Biochemist: The target is N-acetylmuramoyl-L-alanine amidase, with this sequence: MATPITAKALLEALDKEGVKVDEVRNWREHNRNQQGPWGPVHGIMIHHTVTSGAKETVDLVYDGRSDLPGPLAHGCITKDGTVHLTGHGRANHAGTGDGDVLRAVIAERSTPDPNEQDTDGNTHFYGFECENLGDGDDPWPDEQIDAIVRASAALCRHHGWNARSVIGHLEWTNQKTDPRGFTMDALRKKITERLK

The starting binder is a nanobody: QVQLQESGGGLVQAGGSLRLSCAASGTTFSIHYMGWYRQAPGKERELVAGIFSNGNIEYADSVKSRFTISRDNAKNTVYLQMNSLKPEDTAVYYCAAELNRIHPTLYWGQGTQVTVSS

In silico complex, binder last:
């Protein structure tokens, strides 16, 4: 049962991975903890934003919308490879998904196809929102992919996880389609190589 | 709340054609993606064809060249022209739509039955 990383430990872990970090506003105290539990943590969920433009994307992830209050992730990863820390604690990103997927993540095994919305993912997953339109026509720069890999590796090293602890939103629930434009198998291979 | 209305299903002989349509309503967000999925009895739901608002298209290999997806963005409506139908195309066909917003949610229609007789 993994206790969520502290803000200090997260910054140290990201620094060790050589990631460019931007601390957004009051991110350390920006969370949804009054709306539900945070922890134990078991993995990392990768999202794309359906947005373009770094400032606009980061502001959206921090603030959310009236019907989807922020923070919408723990970090927003923009195309230049910067990890913008947008919240610490429960974040409003994963929603409900499949308890069988969570069990596979805990066991660090391949996840089954999701087919239930019976488990609260916001309790158990860190979330990274990655700037991309997700429309089949928006490339993922190498710097951005590298930042996603390094930020994931930072948390995996801290918790003693392997790359099986990193999943896409589409692997969590059949009601979500993100991320598009790369496969999670390809991303996990890069994370595995980095963790060696 | 997003509502998807499918139409155009029915019974058709092998080699025949059907045209499905699906209209989306009930949202102020633009529709990022619309698609068709199908589910035969005892099988998992599978992608048939999808189309993004920018015109990018995806097809399942099994229907490539026989099915054509198109959309009318002004009407938030997607169409699936199904030609050269085979008995194995028999399934409930579901429309799906995805809003142009962060954490994209895939909404589902009620489904329309397509039955292809030999």
């Amino acid at each position: 049962m993994a206790t969520p990383i502290t803000a200090k430990a997260l910054l140290e872990a990201l620094d060790k991975e050589g990631v460019k970090v931007d601390e957004v506003r009051n991110w350390r105290e920006h969370n949804r903890n009054q709306q539900g539990p945070w922890g134990p943590v078991h993995g990392i969920m990768i999202h794309h934003t359906v947005t373009s433009g770094a400032k606009e994307t980061v502001d959206l992830v921090y603030d959310g919308r009236s019907d989807l209050p922020g923070p919408l992730a723990h970090g927003c990863i923009t195309k230049d490879g910067t990890v913008h820390l947008t919240g610490h604690g429960r974040a409003n990103h994963a929603g409900t998904g499949d308890g069988d997927v969570l069990r596979a993540v805990i066991a660090e095994r391949s996840t089954p196809d999701p087919n239930e919305q019976d488990t609260d993912g916001n309790t158990h997953f860190y979330g990274f929102e990655c700037e991309n339109l997700g429309d089949g026509d928006d490339p993922w720069p190498d710097e951005q992919i590298d930042a996603i890999v390094r930020a994931s590796a930072a948390l995996c090293r801290h918790h003693g996880w392997n790359a099986r602890s990193v999943i896409g939103h589409l692997e969590w629930t059949n009601q979500k389609t993100d991320p598009r434009g790369f496969t999670m198998d390809a991303l996990r291979k890069k994370i595995t190589e980095r963790l060696k | 709340q997003v509502q998807l209305q499918e139409s155009g299903g029915g019974l058709v002989q092998a080699g025949g054609s059907l045209r499905l349509s699906c209209a989306a309503s009930g949202t102020t967000f633009s529709i990022h993606y619309m698609g068709w999925y199908r589910q035969a009895p005892g099988k998992e739901r599978e992608l048939v064809a999808g189309i993004f608002s920018n015109g990018n298209i995806e097809y399942a290999d099994s229907v490539k060249s026989r099915f054509t997806i198109s959309r009318d963005n002004a009407k938030n409506t997607v169409y699936l022209q199904m030609n050269s139908l085979k008995p194995e195309d028999t399934a409930v066909y579901y429309c799906a739509a995805e809003l142009n917003r962060i954490h994209p949610t895939l909404y589902w229609g009620q489904g329309t039955q397509v039955t292809v007789s030999s």

Where do they meet?

Structural biologist: Mostly on the target's loops. I number each chain sequentially, without an antibody scheme. The binder's His32 in CDR1 and Phe52, Asn54 and Asn56 in CDR2 gather around target Asp135. In CDR3, Glu98 and Arg101 form salt bridges with target Arg180 and Asp67, Ile102 rests against target Leu60 and Leu72, and residues 103 to 106 run alongside target Gln175, Lys176 and Thr177. These structures, like every change in binding we discuss, are computed rather than measured.

Biochemist: Each trial mutates the best design so far, the template. What does N100E+T105A do?

Structural biologist: It is predicted to weaken binding, so the template stays. In CDR3, Asn100 only grazes target Val50, while Thr105 hydrogen-bonds to target Lys176. Alanine lacks that hydroxyl, but the mutant cannot be placed reliably, and either mutation could be responsible.

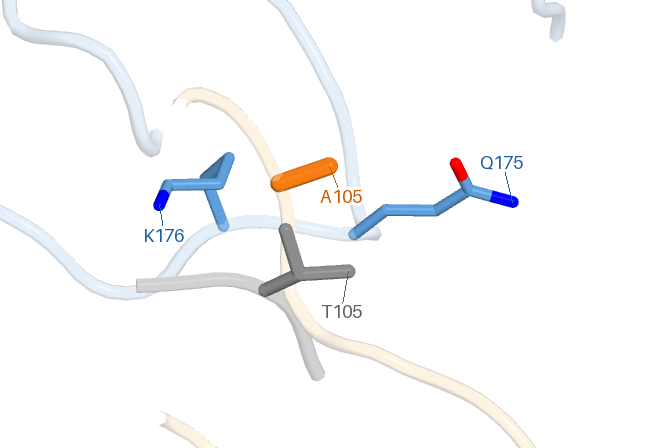
T105A beside target Gln175 and Lys176, with the old side chain in gray, the new in orange and target residues in blue. These views use one predicted model apiece and draw its polar contacts as dashes; the text goes by what most predictions agree on, which may be fewer bonds.

Biochemist: What about H103N+T105S?

Structural biologist: The modelled interface improves, and this becomes the template. Binder His103 sits among target His47, Leu72, His93 and Glu129. The smaller asparagine instead touches target Leu68, adds hydrogen bonds to Arg65 and Lys176, and keeps the backbone bond to Lys176. Binder Ser105 bonds to that lysine just as threonine does. Binder Ile102 and Pro104 also gain backbone hydrogen bonds, so the whole loop may settle better.

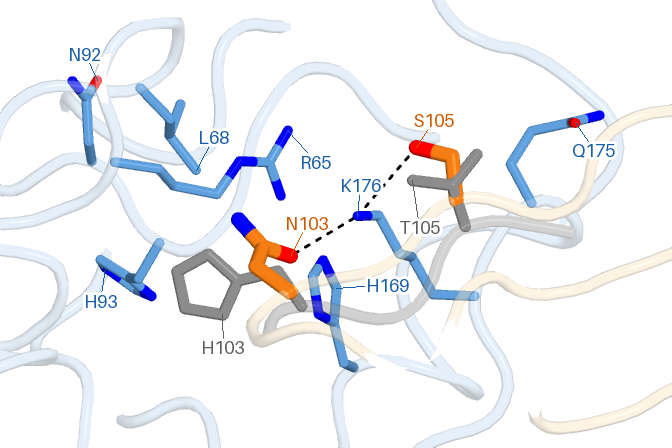
H103N+T105S with target Arg65, Leu68, His93 and Lys176.

Biochemist: How does E98P+I102L fare?

Structural biologist: It is a far poorer predicted binder and is dropped. Proline cannot reproduce binder Glu98's salt bridge to target Arg180 or its hydrogen bond to Thr177. Leucine branches differently from binder Ile102, which fits against target Thr49, Leu60 and Leu72. Both are plausible costs, though no dependable structure emerges to show them.

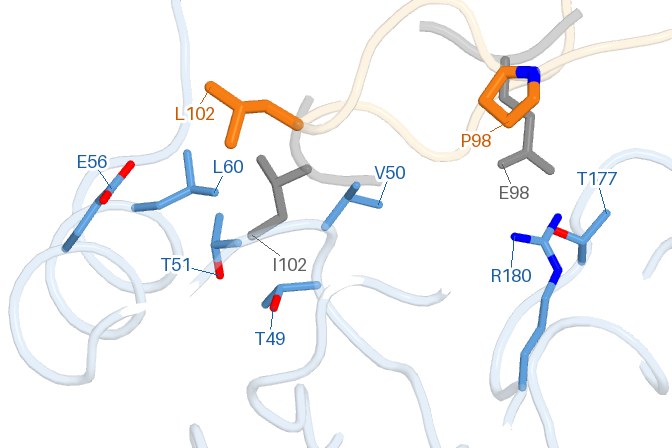
E98P+I102L with target Thr49, Leu60, Thr177 and Arg180.

Biochemist: And H32Y+N103H?

Structural biologist: Computed binding goes down sharply, so neither is kept. Binder His103 recovers most of its earlier contacts and gives up those with target Arg65 and Leu68. In CDR1, His32 touches target Val50 and Asp135 and hydrogen-bonds to the Leu133 backbone, whereas tyrosine finds no lasting partner. Its larger ring may not fit, but the reversion at 103 could also contribute.

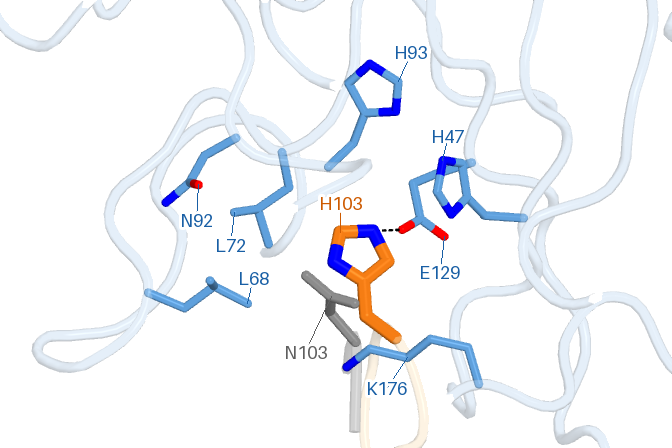
N103H among target His47, Leu72, His93 and Glu129.

Biochemist: What happens with Y33S+R101S?

Structural biologist: The pair is predicted to destabilize the complex greatly, and the template stands. Tyr33 in CDR1 only brushes target Arg180, but binder Arg101 lies along target Arg65 and pairs with Asp67. Serine has neither the reach nor the charge for that. The mutant's placement is uncertain, so this explanation is an inference.

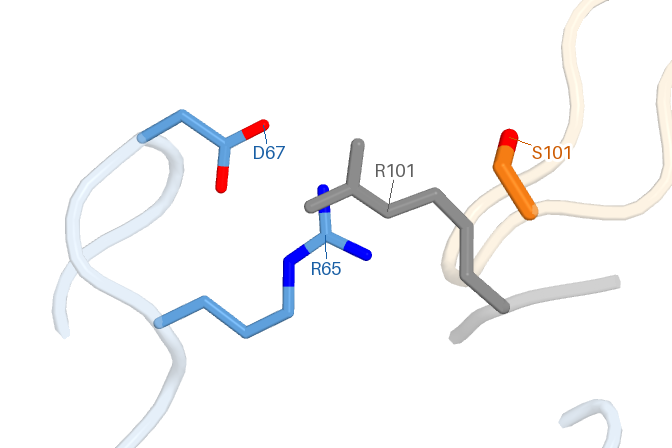
R101S near target Arg65 and Asp67.

Biochemist: What does N54T+E98R give?

Structural biologist: A much poorer predicted binder, also discarded. Binder Asn54 hydrogen-bonds to target Asp135, which the shorter threonine may not reach. Replacing binder Glu98 with arginine would put a positive charge opposite target Arg180. Repulsion seems likely, although there is no trustworthy model of this complex.

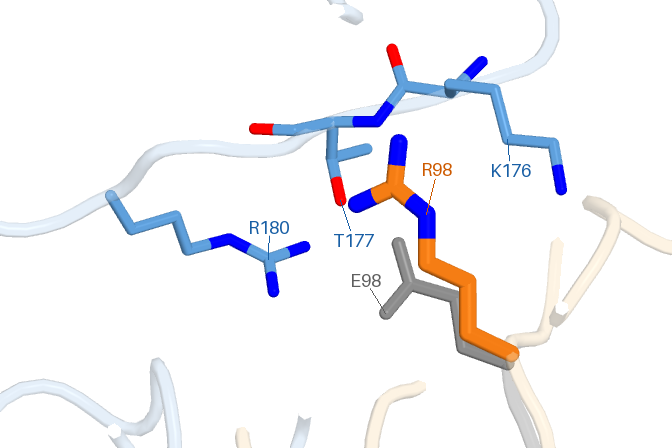
E98R laid onto the template's pose, with target Lys176, Thr177 and Arg180.

Biochemist: How about F52Y+L106G?

Structural biologist: It is predicted to weaken binding severely and is not retained. Binder Phe52 lies against target Gly134, Asp135 and Arg180, where an added hydroxyl may be awkward. Binder Leu106 contacts target Gln175 and Thr177 and shares a backbone hydrogen bond with Gln175. Glycine removes the side chain and may loosen that backbone. No convincing pose is available to check either idea.

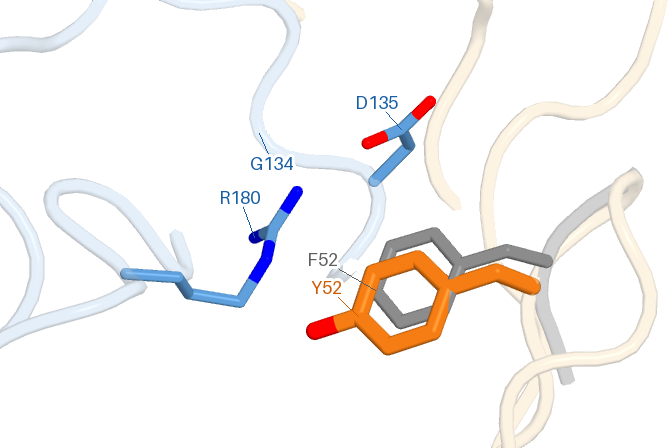
F52Y beside target Gly134, Asp135 and Arg180.

Biochemist: And Y33H+S105D?

Structural biologist: Computed binding goes up sharply, and both mutations enter the template. Binder Asp105 turns a hydrogen bond with target Lys176 into a salt bridge, and binder Ile102 regains a contact with target Glu129 that the starting design has. Binder His33, like tyrosine, hardly reaches target Arg180. The new charge pair is the likeliest explanation, though this trial does not isolate it.

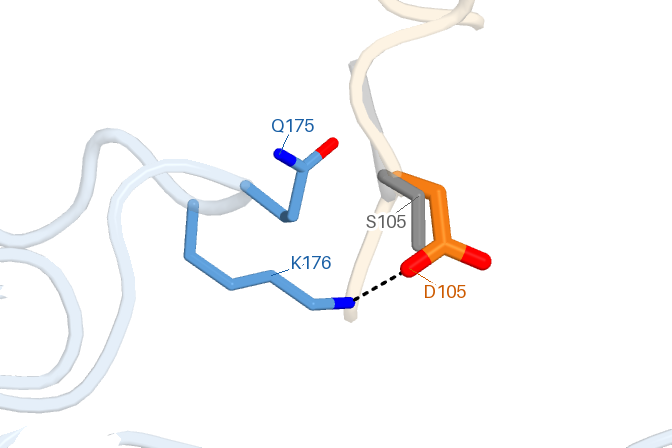
S105D with target Gln175 and Lys176.

Biochemist: What comes of R101S+I102V?

Structural biologist: The modelled interface deteriorates badly, so the template is unchanged. Binder Ser101 loses the salt bridge to target Asp67. Valine at 102, one carbon smaller than isoleucine, still meets target Thr49, Leu60 and Leu72 but loses Arg65 and Glu129. Binder Asn103 also lets go of target Arg65 and Leu68, suggesting that the longer side chains help position their neighbour.

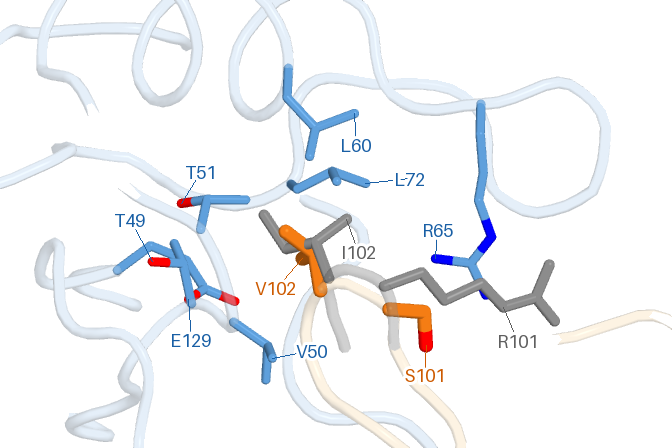
R101S+I102V with target Thr49, Leu60, Arg65, Leu72 and Glu129.

Biochemist: How does P104E+D105E compare?

Structural biologist: It is predicted to stabilize the complex and becomes the template. Binder Glu104 trades proline's contact with target Val50 for a salt bridge to Arg65, keeping its backbone bond to Lys176. Binder Glu105 gives up the salt bridge to that lysine and leans on target Gln175. Meanwhile, binder Asn103 shifts its hydrogen bonds from target Lys176 to the backbones of Asn92 and His93, and framework Glu44 bonds to target Asn115. The gains apparently outweigh the lost charge pair.

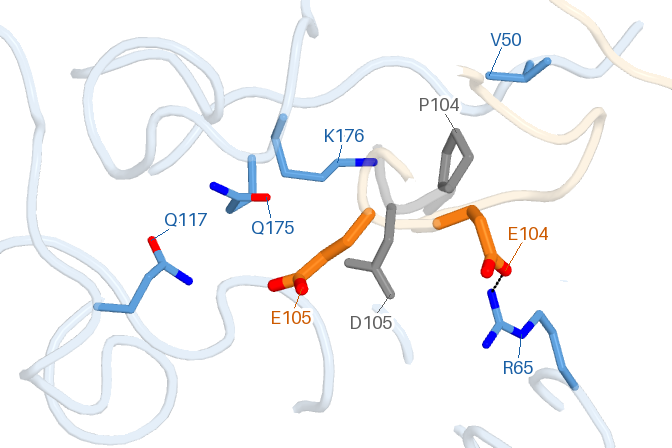
P104E+D105E with target Val50, Arg65, Gln175 and Lys176.

Biochemist: What about E105N+L106D?

Structural biologist: Computed binding goes down steeply, and neither carries forward. Binder Asn105 still touches target Gln175. Binder Asp106 keeps the backbone bond to that residue but loses leucine's contact with target Thr177. Hydrogen bonds to target Arg65, Asn115 and the Asp135 backbone also disappear. A short, charged side chain may be a poor substitute for leucine's nonpolar surface.

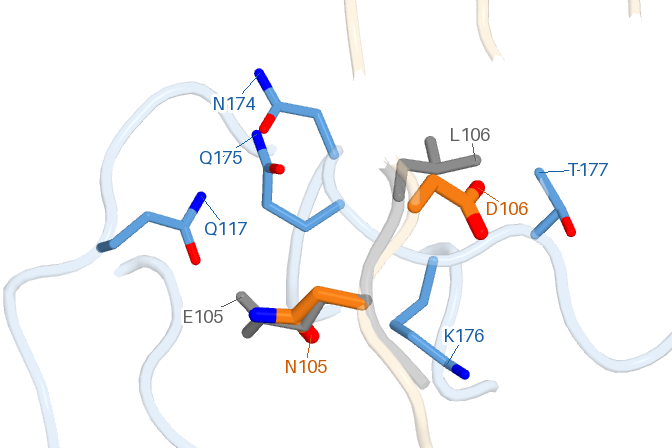
E105N+L106D alongside target Gln175, Lys176 and Thr177.

Biochemist: And F52Q+E58V, both in CDR2?

Structural biologist: That is a far poorer predicted binder, so it is set aside. Binder Glu58 has no persistent contact with the target, whereas Phe52 presents a flat ring to target Asp135 and Arg180. Flexible, polar glutamine probably cannot supply that surface. The mutant's pose is unresolved, and an indirect effect of the valine remains possible.

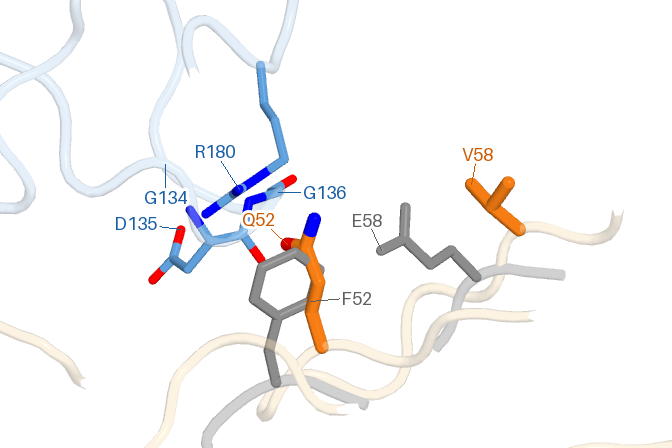
F52Q+E58V with target Gly134, Asp135, Gly136 and Arg180.

Biochemist: What does N54L+I102G do?

Structural biologist: It is predicted to destabilize the complex substantially, leaving the template as it is. Leucine's side chain cannot make binder Asn54's hydrogen bonds to the side chain and backbone of target Asp135. Glycine would vacate the space binder Ile102 fills among target Thr49, Leu60, Arg65, Leu72 and Glu129. This is chemical reasoning, since the mutant has no reliable placement.

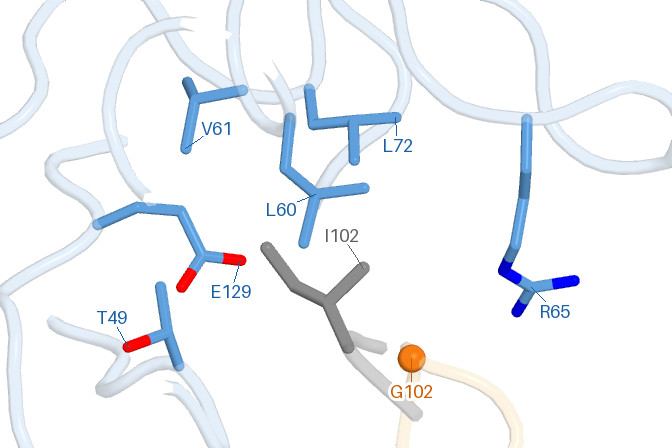
I102G amid target Thr49, Leu60, Arg65, Leu72 and Glu129.

Biochemist: How does R101W+N103Y turn out?

Structural biologist: The modelled interface deteriorates greatly, and both are dropped. The rings do find contacts: binder Trp101 with target Arg65 and Leu68, and binder Tyr103 with target Leu68 and His93. However, the salt bridge to target Asp67 goes, along with hydrogen bonds to Arg65, Asn92 and His93. Added bulk seems not to repay those polar interactions.

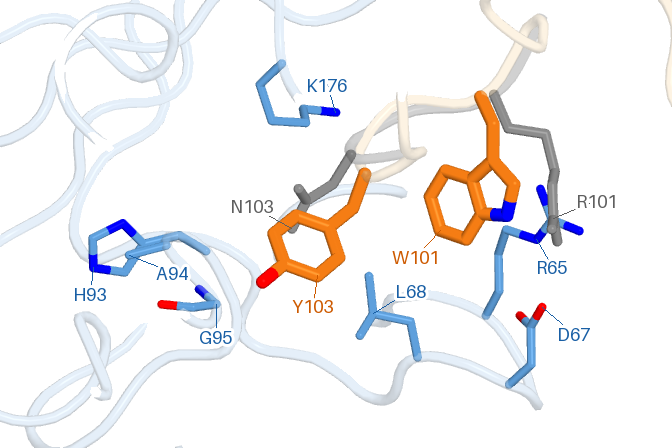
R101W+N103Y with target Arg65, Asp67, Leu68 and His93.

Biochemist: And H33Y+N103L?

Structural biologist: It is predicted to weaken binding markedly, so the template holds. Binder residue 33 remains at the fringe of target Arg180. Binder Leu103 nestles against target Leu68, Leu72 and His93 but makes none of asparagine's hydrogen bonds, and binder His32 loses its bond to target Leu133. Leucine and asparagine have similar shapes, which suggests that polarity matters at 103, although the tyrosine may share the blame.

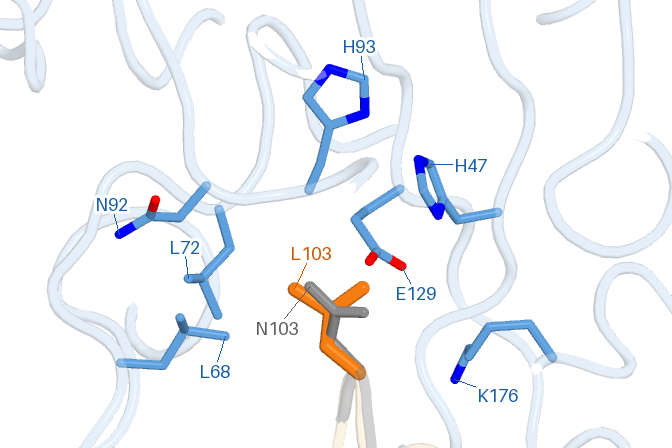
N103L among target Leu68, Leu72, Asn92 and His93.

Biochemist: What happens with N54F+E98D?

Structural biologist: Computed binding goes down a long way, and the pair is discarded. Binder Asp98 retains the bonds to target Thr177 and Arg180, though it no longer rests against the threonine. Binder Phe54 abandons target Asp135 for a contact with Asp137, and binder Asn56 loses its Asp135 bond too. Disruption of that CDR2 network looks like the larger cost.

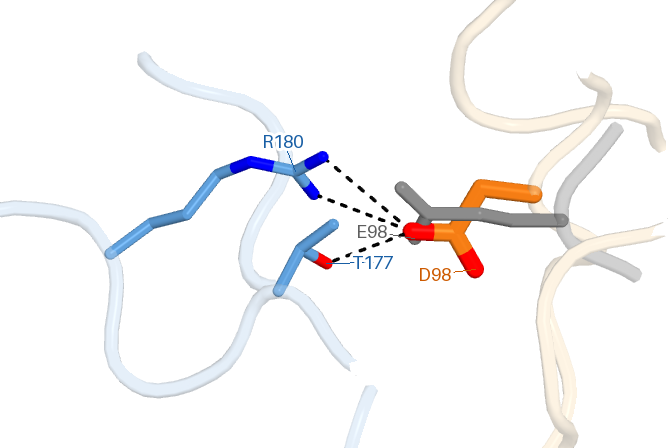
E98D with target Thr177 and Arg180.

Biochemist: What about F52N+N56R?

Structural biologist: It is a much poorer predicted binder and is not adopted. Asparagine removes the binder's ring from target Asp135 and Arg180, while the long arginine may not reproduce binder Asn56's bond to the Asp135 backbone. With no credible pose, I cannot say where either new side chain goes.

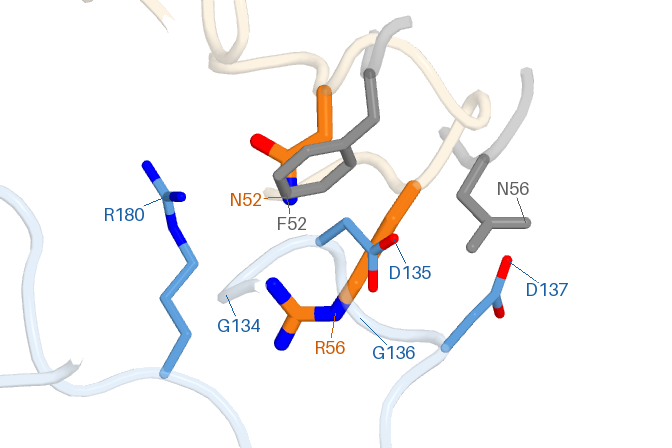
F52N+N56R near target Asp135, Asp137 and Arg180.

Biochemist: Which design is best overall?

Structural biologist: The template that emerges from P104E+D105E. Relative to the start it carries Y33H+H103N+P104E+T105E, and it is a far better predicted binder with a confidently modelled interface. Its sequence is: QVQLQESGGGLVQAGGSLRLSCAASGTTFSIHHMGWYRQAPGKERELVAGIFSNGNIEYADSVKSRFTISRDNAKNTVYLQMNSLKPEDTAVYYCAAELNRINEELYWGQGTQVTVSS

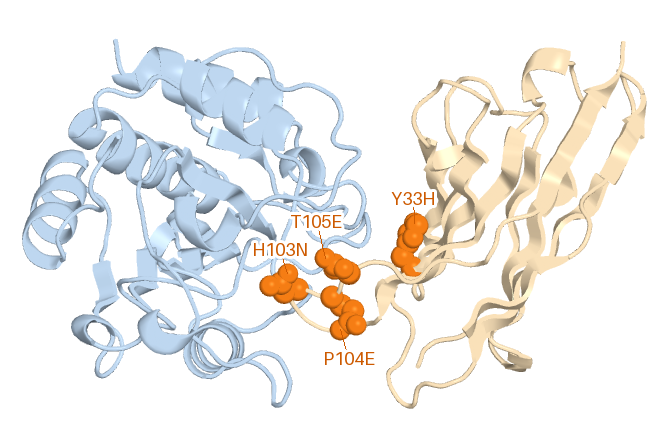
The whole final complex, with the target in pale blue, the binder in pale orange and side chains that differ from the start as orange spheres.

Biochemist: So what does this target want from a binder?

Structural biologist: Every trial pairs two mutations, so individual preferences are inferred. In CDR3, the predictions favor complementary charges: Glu98 opposite target Arg180, Arg101 opposite target Asp67, and Glu104 opposite target Arg65. They also favor hydrophobic Ile102 against target Leu60 and Leu72, Leu106 against target Gln175 and Thr177, and a compact hydrogen-bonding asparagine at binder position 103. Acidic residues at binder position 105 appear in improved designs, with or without a salt bridge to target Lys176.

Around target Asp135, the predictions favor keeping the binder's His32, the Phe52 ring and the amides of Asn54 and Asn56. Binder His33 is carried along, but its contacts explain no benefit. The changes to avoid are those found in poorer predicted binders: removing or reversing the charge at 98, neutralizing 101, shrinking 102 or 106, putting an aromatic or greasy residue at 103, and disturbing the cluster around target Asp135.